# Mutating a nanobody against a DUF433 protein

The target was a DUF433 domain-containing protein from Bryobacterales.

Target sequence: MASEHVEQREGVYYLPGTRVSLDSIVYAFREGCSPESIREDFEGLTLARVYGAIAFYLDHQADIDAYLAQRKERWAELERQGTSASPDLQARLERARGSVPFPR

Starting nanobody, numbered sequentially along the chain: QWQLVESGGGLVQAGGSLRLSCTASGFRLRRYYTGWYRQTAGNEREWVAFILPSGSILYADSVKGRFTISRDNAKNTVYLQMNSLKPEDTAVYYCAALTDPFSLFLGEDDYWGQGTPVTVSS

Here is the predicted structure of the unmutated complex.
């Protein structure tokens, strides 16, 4: 599903132009946090992007709830597996070697 | 702007203990999957311990029972208490805060410290 309030990278929804996942915003919203409090907790957010992400979630709630449930199960599976670092993680650690503190 | 600042590394004898700290500015650690990775002398990179926004904790098998991760939300700081240290624990330890909790092992890691060296002598 397409929207100006989210962007999708490799099957994961993010707030546009940020590294903040839709998951993070939705879970904070479900806890009862205000959009203003949510903006302050995450690096690089505008209030407009927070409100937009919440509106997107509410308009697509069944689909996003299913998406979040699937992703939560994937995390639980990795947790059961323990210690193994994926090749993708190793590549990211190497890209981060000597990296600038503010990649954007 | 954001920053992650690690401290507490150093040289210690086998069987000893160290406590690492990582303090964040520009965002709240409680909202991120926060934890530690290490890169060993053999260039192996592995995650060590993570604390989730829920408070749930995950340890690598190699450190379970010896290391303890904790988070102080008021200080925006995550700690790694390392006990019963072994020479194979020698590594550069990196603090990380991940904004995409479900793609951690596939992917895009968001914020990293500069690393703090730990050397465990025999």
């Amino acid at each position: 599903m397409a929207s100006e309030h989210v962007e999708q990278r490799e099957g994961v929804y993010y707030l546009p132009g940020t590294r903040v996942s839709l998951d993070s915003i939705v879970y904070a919203f479900r806890e009862g946090c205000s959009p203003e409090s949510i903006r302050e907790d995450f690096e690089g957010l505008t209030l407009a992007r927070v409100y937009g992400a919440i509106a997107f979630y509410l308009d697509h709630q069944a689909d996003i709830d299913a998406y979040l449930a699937q992703r939560k199960e994937r995390w639980a599976e990795l947790e059961r597996q323990g210690t193994s670092a994926s090749p993708d993680l190793q590549a990211r650690l190497e890209r981060a070697r000597g990296s600038v503190p503010f990649p954007r | 702007q954001w920053q992650l600042v690690e401290s507490g590394g150093g040289l210690v004898q086998a069987g000893g203990s160290l406590r690492l700290s990582c303090t964040a500015s520009g965002f709240r650690l409680r909202r991120y999957y926060t934890g530690w990775y290490r890169q060993t002398a053999g260039n192996e990179r592995e995650w060590v311990a993570f604390i989730l926004p829920s408070g749930s904790i995950l340890y690598a098998d190699s450190v379970k029972g010896r290391f303890t991760i904790s988070r102080d939300n008021a200080k925006n700081t995550v700690y790694l208490q390392m006990n019963s240290l072994k020479p194979e624990d020698t590594a550069v330890y990196y603090c990380a805060a991940l904004t995409d909790p479900f793609s951690l092992f596939l992917g895009e890691d968001d914020y990293w410290g500069q690393g703090t060296p730990v050397t465990v002598s025999s």

Nothing here was measured; the structures and the effects on binding are all computed predictions.

## CDR3 and CDR2

D109E with D110L, both in CDR3, seemed to enhance predicted affinity. The binder's Asp109 had only grazed target Arg19, whereas the longer Glu109 formed a salt bridge with target Arg9 and lay against Tyr14. Leu110 exchanged the aspartate's salt bridge to target Arg19 for a hydrogen bond from its own backbone. Glutamate's reach may have helped, but the pose also shifted, and neither mutation could be credited alone. Both were carried forward.

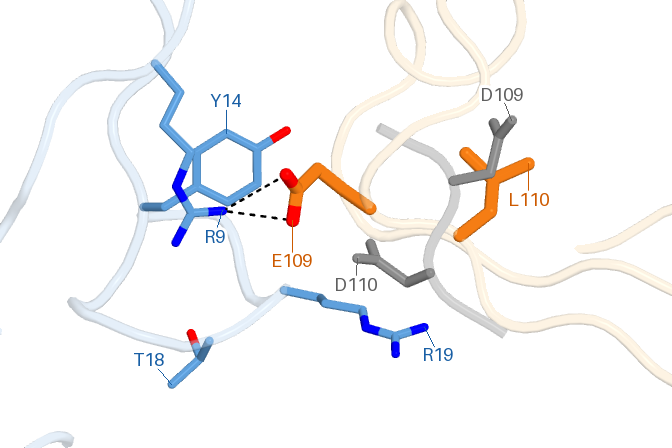
D109E and D110L near target Arg9, Tyr14 and Arg19, with the old binder laid onto the new pose, old side chains in gray, new ones in orange and target residues in blue. These views use one predicted model apiece and draw its polar contacts as dashes; the discussion ignores those that don't recur across predictions.

Adding F102E and G107K was predicted to make binding much weaker. The binder's Phe102 had rested against target Arg71 and Arg74, while Gly107 skimmed target Val100. Glutamate might look a natural partner for arginines, but the variant could not be placed reliably on the target. Losing either the aromatic surface or glycine's flexibility could have been responsible, and both mutations were dropped.

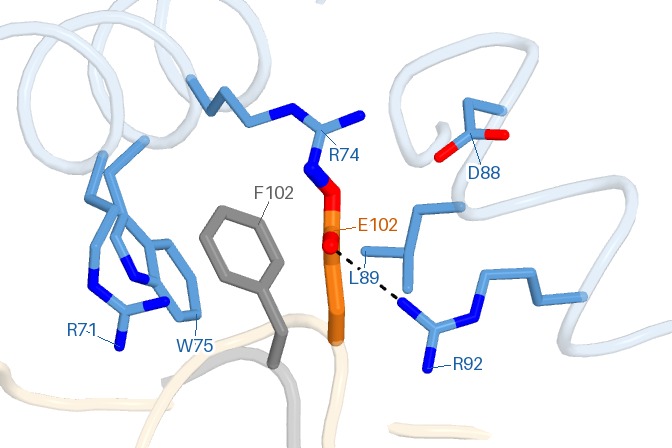
F102E in the binder, shown with target Arg71, Arg74 and Trp75.

The L52T variant, mutated in CDR2, was modelled as binding more readily than the best design so far. Threonine lay against target Trp75 just as leucine had, but the pose shifted, and the binder's Phe102 gained a contact with target Leu78 while some others lapsed. The smaller side chain may have let the binder settle better against this helix. L52T was kept.

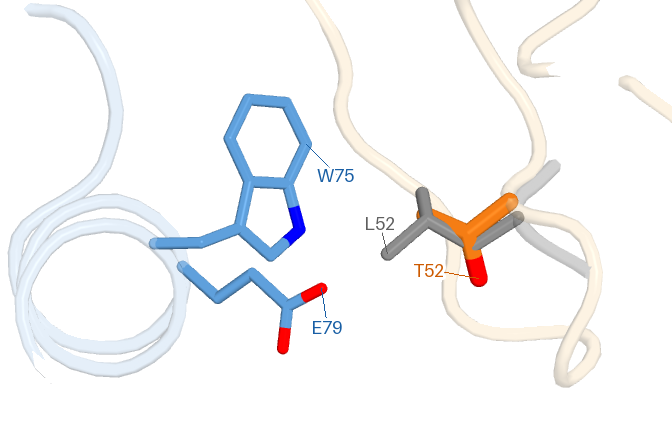
L52T beside target Trp75 and Glu79.

## CDR1 and CDR3

For R28K with F105Y, the prediction was that binding deteriorated. Lys28 in CDR1 preserved arginine's packing and backbone hydrogen bond with target Asp41. In CDR3, Phe105 had touched target Pro87 and Ala91, but tyrosine found no stable partner, perhaps because its hydroxyl suited that nonpolar surface poorly. The binder's Phe27 also came away from target Phe42 and Glu43. The pair was set aside.

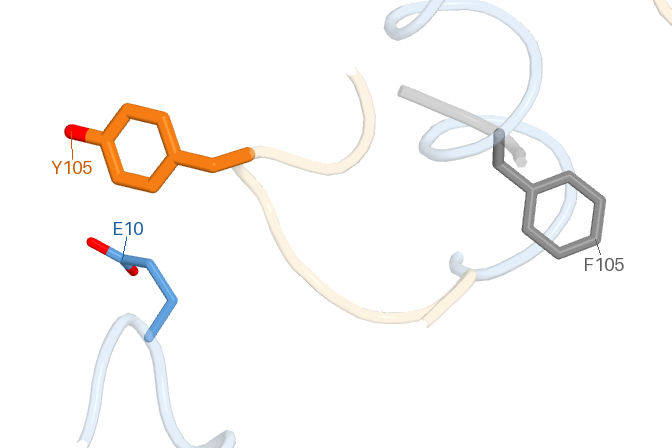
F105Y and target Glu10, with the old binder laid onto the new pose.

With E108R, the binder was expected to hold the target far less strongly. Glu108 had made no lasting contact, and arginine merely brushed target Val100. The pose moved, however: the binder's Phe27 left target Phe42 and Glu43, and its Tyr32 lost a hydrogen bond to the Glu43 backbone. The cost of this charge reversal was therefore probably indirect, and the variant was discarded.

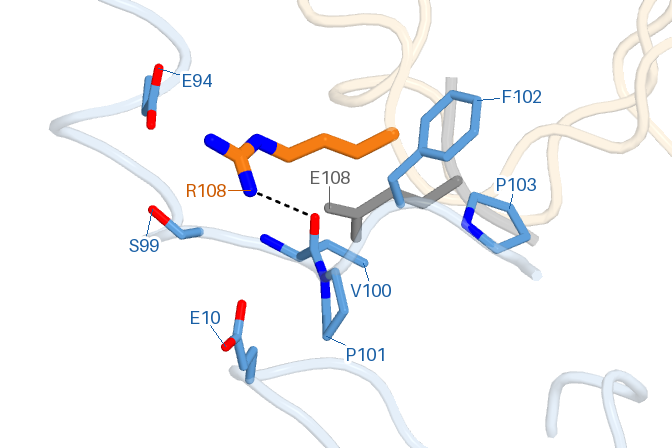
E108R with target Glu10, Glu94 and Val100.

T99R with P101M appeared to diminish predicted affinity sharply. The binder's Thr99 had fitted closely, hydrogen bonding to the backbone of target Arg19 and Ser21 and nestling against Val20 and Phe42. Arg99 only leaned on target Arg19, and Met101 retained little of proline's contact with target Trp75. A long side chain probably could not occupy threonine's place, although losing proline's rigidity may also have moved the pose. Neither was kept.

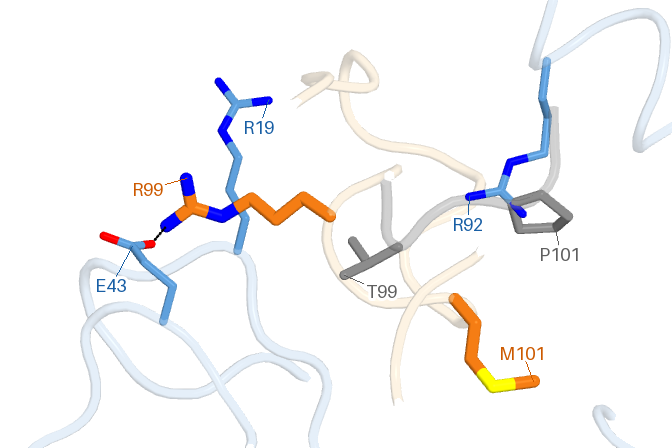
T99R and P101M near target Arg19, Glu43 and Arg92, with the old binder laid onto the new pose.

Introducing Y32M and S56N made computed binding much weaker. Tyr32 had offered a ring to target Phe42 and a hydroxyl to the Glu43 backbone; methionine, having neither, scarcely reached Phe42. The binder's Phe27 lost its hold on the same residues. Asn56 did turn serine's glancing contact with target Glu79 into packing and a hydrogen bond, so the CDR1 losses seemed the likelier cause. Both mutations were dropped.

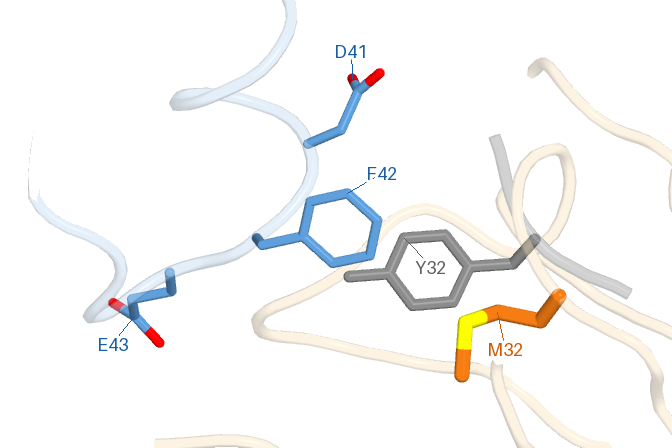
Y32M beside target Asp41, Phe42 and Glu43.

The variant carrying R28K alone was predicted to associate less readily than the best design so far. Lysine kept the packing and backbone hydrogen bond with target Asp41, and the backbone of the binder's Ile57 gained a hydrogen bond to target Glu79. These contacts did not explain the decline. The variant was not retained.

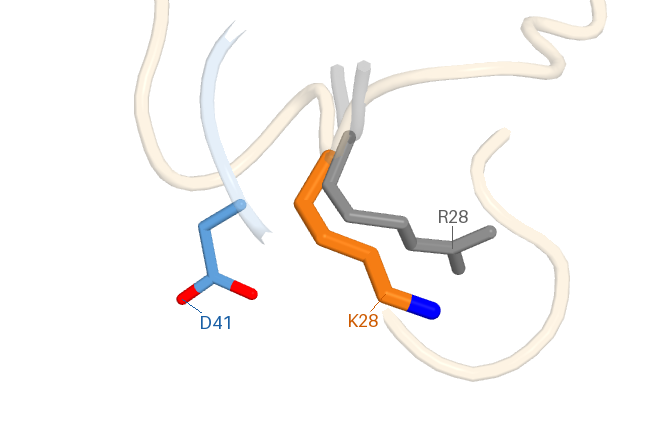
R28K next to target Asp41.

## The far end of CDR3 and the aromatic contacts

For L106I with E109D, predicted binding held about steady. Leu106 had grazed target Arg95, whereas isoleucine settled against Arg92 and Ala96 in a shifted pose. Asp109 kept the salt bridge to target Arg9 but gave up glutamate's packing against Tyr14 and Arg19. Gain and loss may have cancelled, and the best design so far stood.

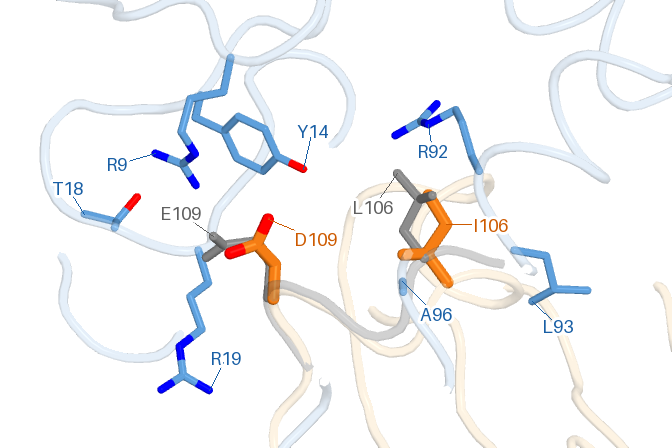
L106I and E109D with target Arg9, Tyr14, Arg19, Arg92 and Ala96.

Given Y111W, the binder was expected to bind less strongly. Tyr111 had lain against target Arg19 and Glu43, hydrogen bonding to the latter. Tryptophan, bulkier and without the hydroxyl, went to the target's Phe102 instead. The binder's Phe27 contacts and the bond from its Thr99 to the backbone of target Ser21 also disappeared, suggesting that tyrosine helped to seat this whole region. Tyr111 stayed.

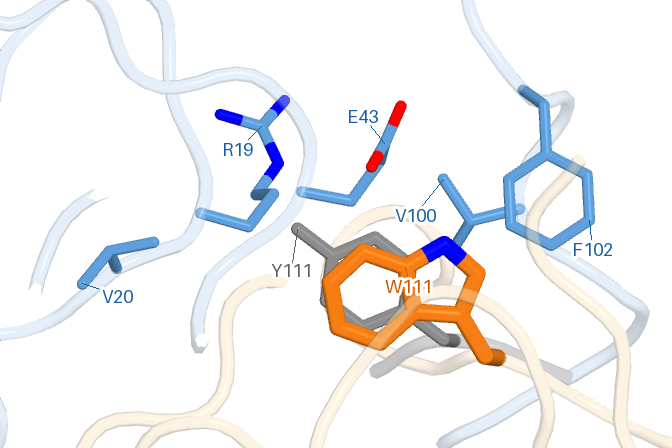
Y111W with target Arg19, Glu43 and Phe102.

Y32V with F105V seemed to lower modelled affinity. Val32 hardly reached target Phe42 and could not reproduce tyrosine's hydrogen bond to the Glu43 backbone, while Val105 lost phenylalanine's contacts with target Pro87 and Ala91. The binder's Trp2 moved onto target Val20 and Phe42, apparently without compensating. Valine may have been too short at either site, and the pair was dropped.

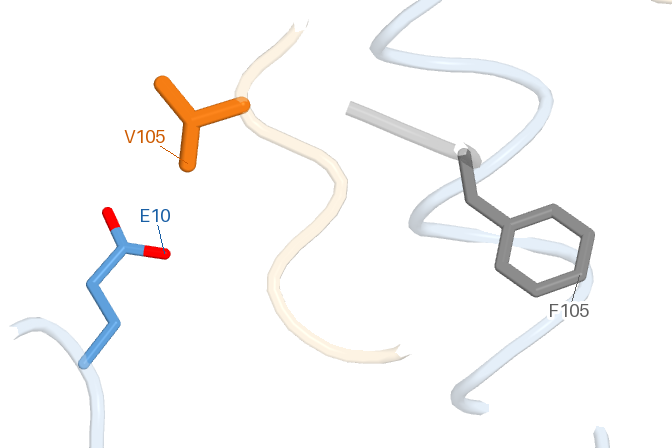
F105V and target Glu10, with the old binder laid onto the new pose.

## The start of CDR3

Adding T99S and E109D made little difference to predicted binding. The pose shifted, but Ser99 preserved much of threonine's role, touching target Val20 and hydrogen bonding to Ser21 and now Ser24, though no longer to Arg19. Asp109 held the salt bridge with target Arg9 and hydrogen bonded to Tyr14. Keeping a small hydroxyl residue and an acid apparently sufficed, but the variant was not adopted.

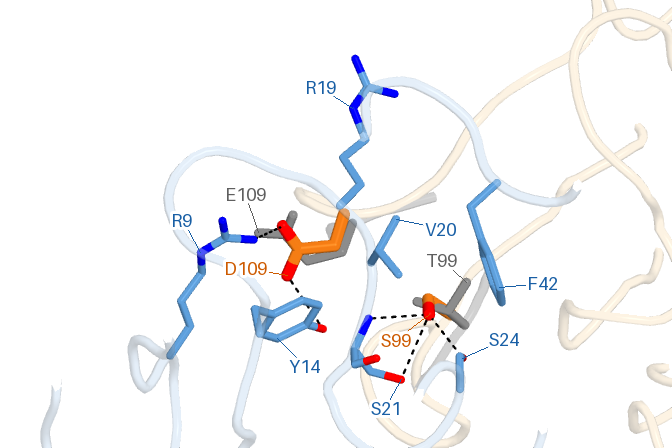
T99S and E109D with target Arg9, Tyr14, Val20, Ser21 and Ser24.

The variant with T99Y and D100W was computed to bind far less readily than the best design so far. Next to the closely fitted Thr99, the binder's Asp100 had touched target Val12 and formed a salt bridge with Arg71, despite the like charge of target Asp23 nearby. No dependable pose emerged with the aromatics in place. They plausibly crowded the site while removing its polar bonds, and neither was kept.

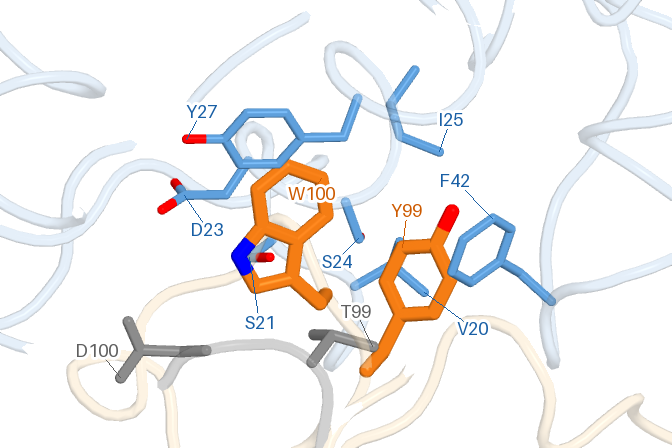
T99Y and D100W near target Val20, Ser21, Asp23 and Phe42, with the variant laid onto the earlier design's pose.

## CDR1 and the middle of CDR3

For R28L with S103W, predicted binding deteriorated badly. Leu28 still touched target Asp41 but lost the backbone hydrogen bond, and it brought no positive charge to that acidic spot. Trp103 traded serine's hydrogen bond with target Tyr14 for contact with Trp75. The pose shifted and CDR1 lost contacts through Phe27 and Tyr32. Either mutation could have driven this, and both were discarded.

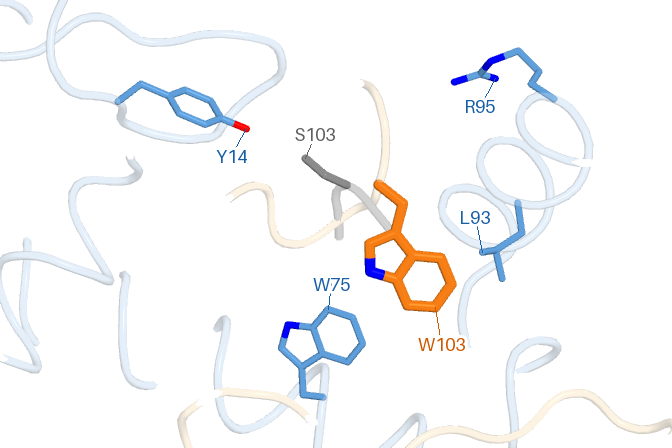
S103W with target Tyr14, Trp75, Leu93 and Arg95.

With R28K and E108R together, the binder was predicted to bind more strongly. Lys28 maintained the usual contacts with target Asp41, while Arg108, in a shifted pose, formed a salt bridge with target Glu10 where glutamate had lacked a steady partner. The CDR1 contacts lost with E108R alone survived. Each mutation had been unfavorable singly, so the benefit belonged to the pair; lysine may have permitted a pose in which arginine could reach Glu10, though the contacts did not show how. Both were carried forward.

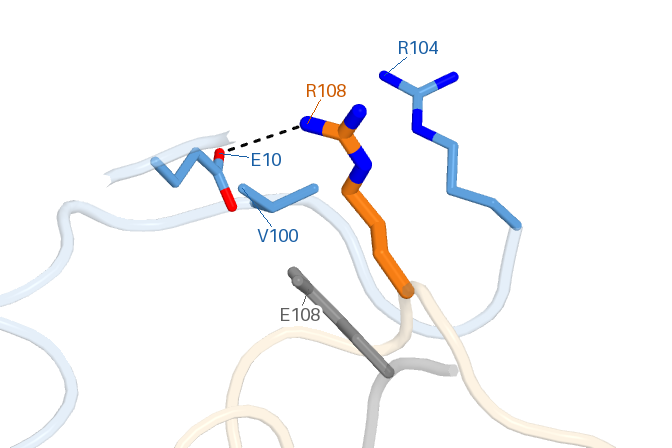
E108R with target Glu10, Val100 and Arg104.

F105Y, made alone on this new background, appeared to reduce predicted affinity greatly. The binder's Phe105 had by now been resting against target Gln90 and Leu93, whereas tyrosine only skimmed Leu93. The binder's Tyr32 also lost its bond to the backbone of target Glu43. The added hydroxyl was presumably hard to accommodate against that helix, and phenylalanine stayed.

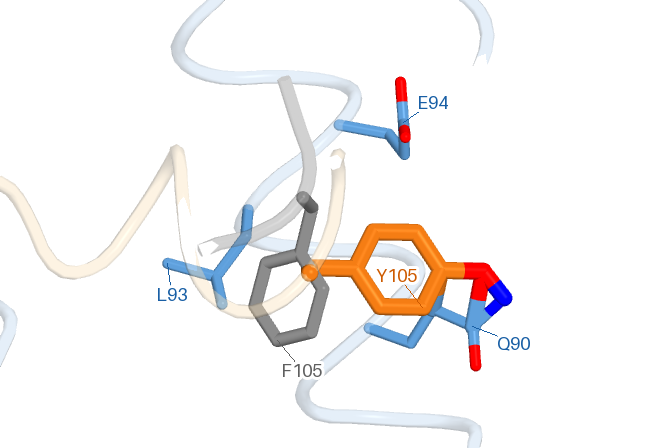
F105Y beside target Gln90, Leu93 and Glu94.

Introducing L104I was expected to make binding much weaker. Isoleucine actually made fuller contact with target Trp75 than leucine had, but the pose moved, taking the binder's Phe27 off target Phe42 and Glu43. Branching next to the backbone may have reshaped CDR3 at the expense of the wider interface. The mutation was dropped.

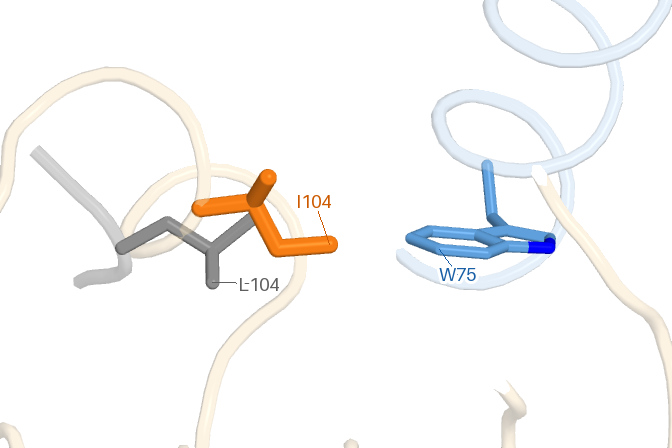
L104I next to target Trp75.

## What this target wants from a binder

The best design overall carried R28K, L52T, E108R, D109E and D110L. It was predicted to bind far better than the starting nanobody, with moderate confidence in the modelled interface.

Final sequence: QWQLVESGGGLVQAGGSLRLSCTASGFKLRRYYTGWYRQTAGNEREWVAFITPSGSILYADSVKGRFTISRDNAKNTVYLQMNSLKPEDTAVYYCAALTDPFSLFLGRELYWGQGTPVTVSS

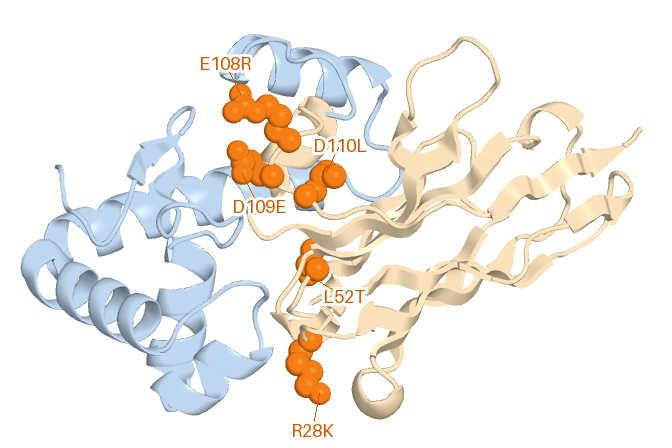
The whole final complex, with the target in pale blue, the binder in pale orange and the side chains that differ from the start as orange spheres.

Around target Asp41, Phe42 and Glu43, the predictions favor aromatic packing bordered by positive charge. The binder's Phe27, Tyr32 and Tyr111 supplied the rings, with the tyrosines adding hydrogen bonds, while its Arg30 and Arg31 paired with target Asp41. Loss of Phe27's contacts recurred among the poorer variants, even when the mutation lay in another loop.

In CDR3 they favor a small hydroxyl residue at 99, threonine or serine, against target Val20 and Ser21, and an acid at 109 for target Arg9. The binder's Asp100 paired with target Arg71, and its Arg108 with target Glu10, though that arginine helped only alongside Lys28. Against the target's helices, the preferred residues were a compact Thr52 at target Trp75, Phe102 across target Arg74, Trp75 and Leu78, and Phe105 at target Gln90 and Leu93.

The predictions argue against tyrosine at binder position 105, isoleucine at 104 and tryptophan at 111. From paired mutations only, they also discourage bulk at 99 and 100 and removal of the rings at 32 and 102. A new local contact seldom paid when the CDR1 contacts were lost with it.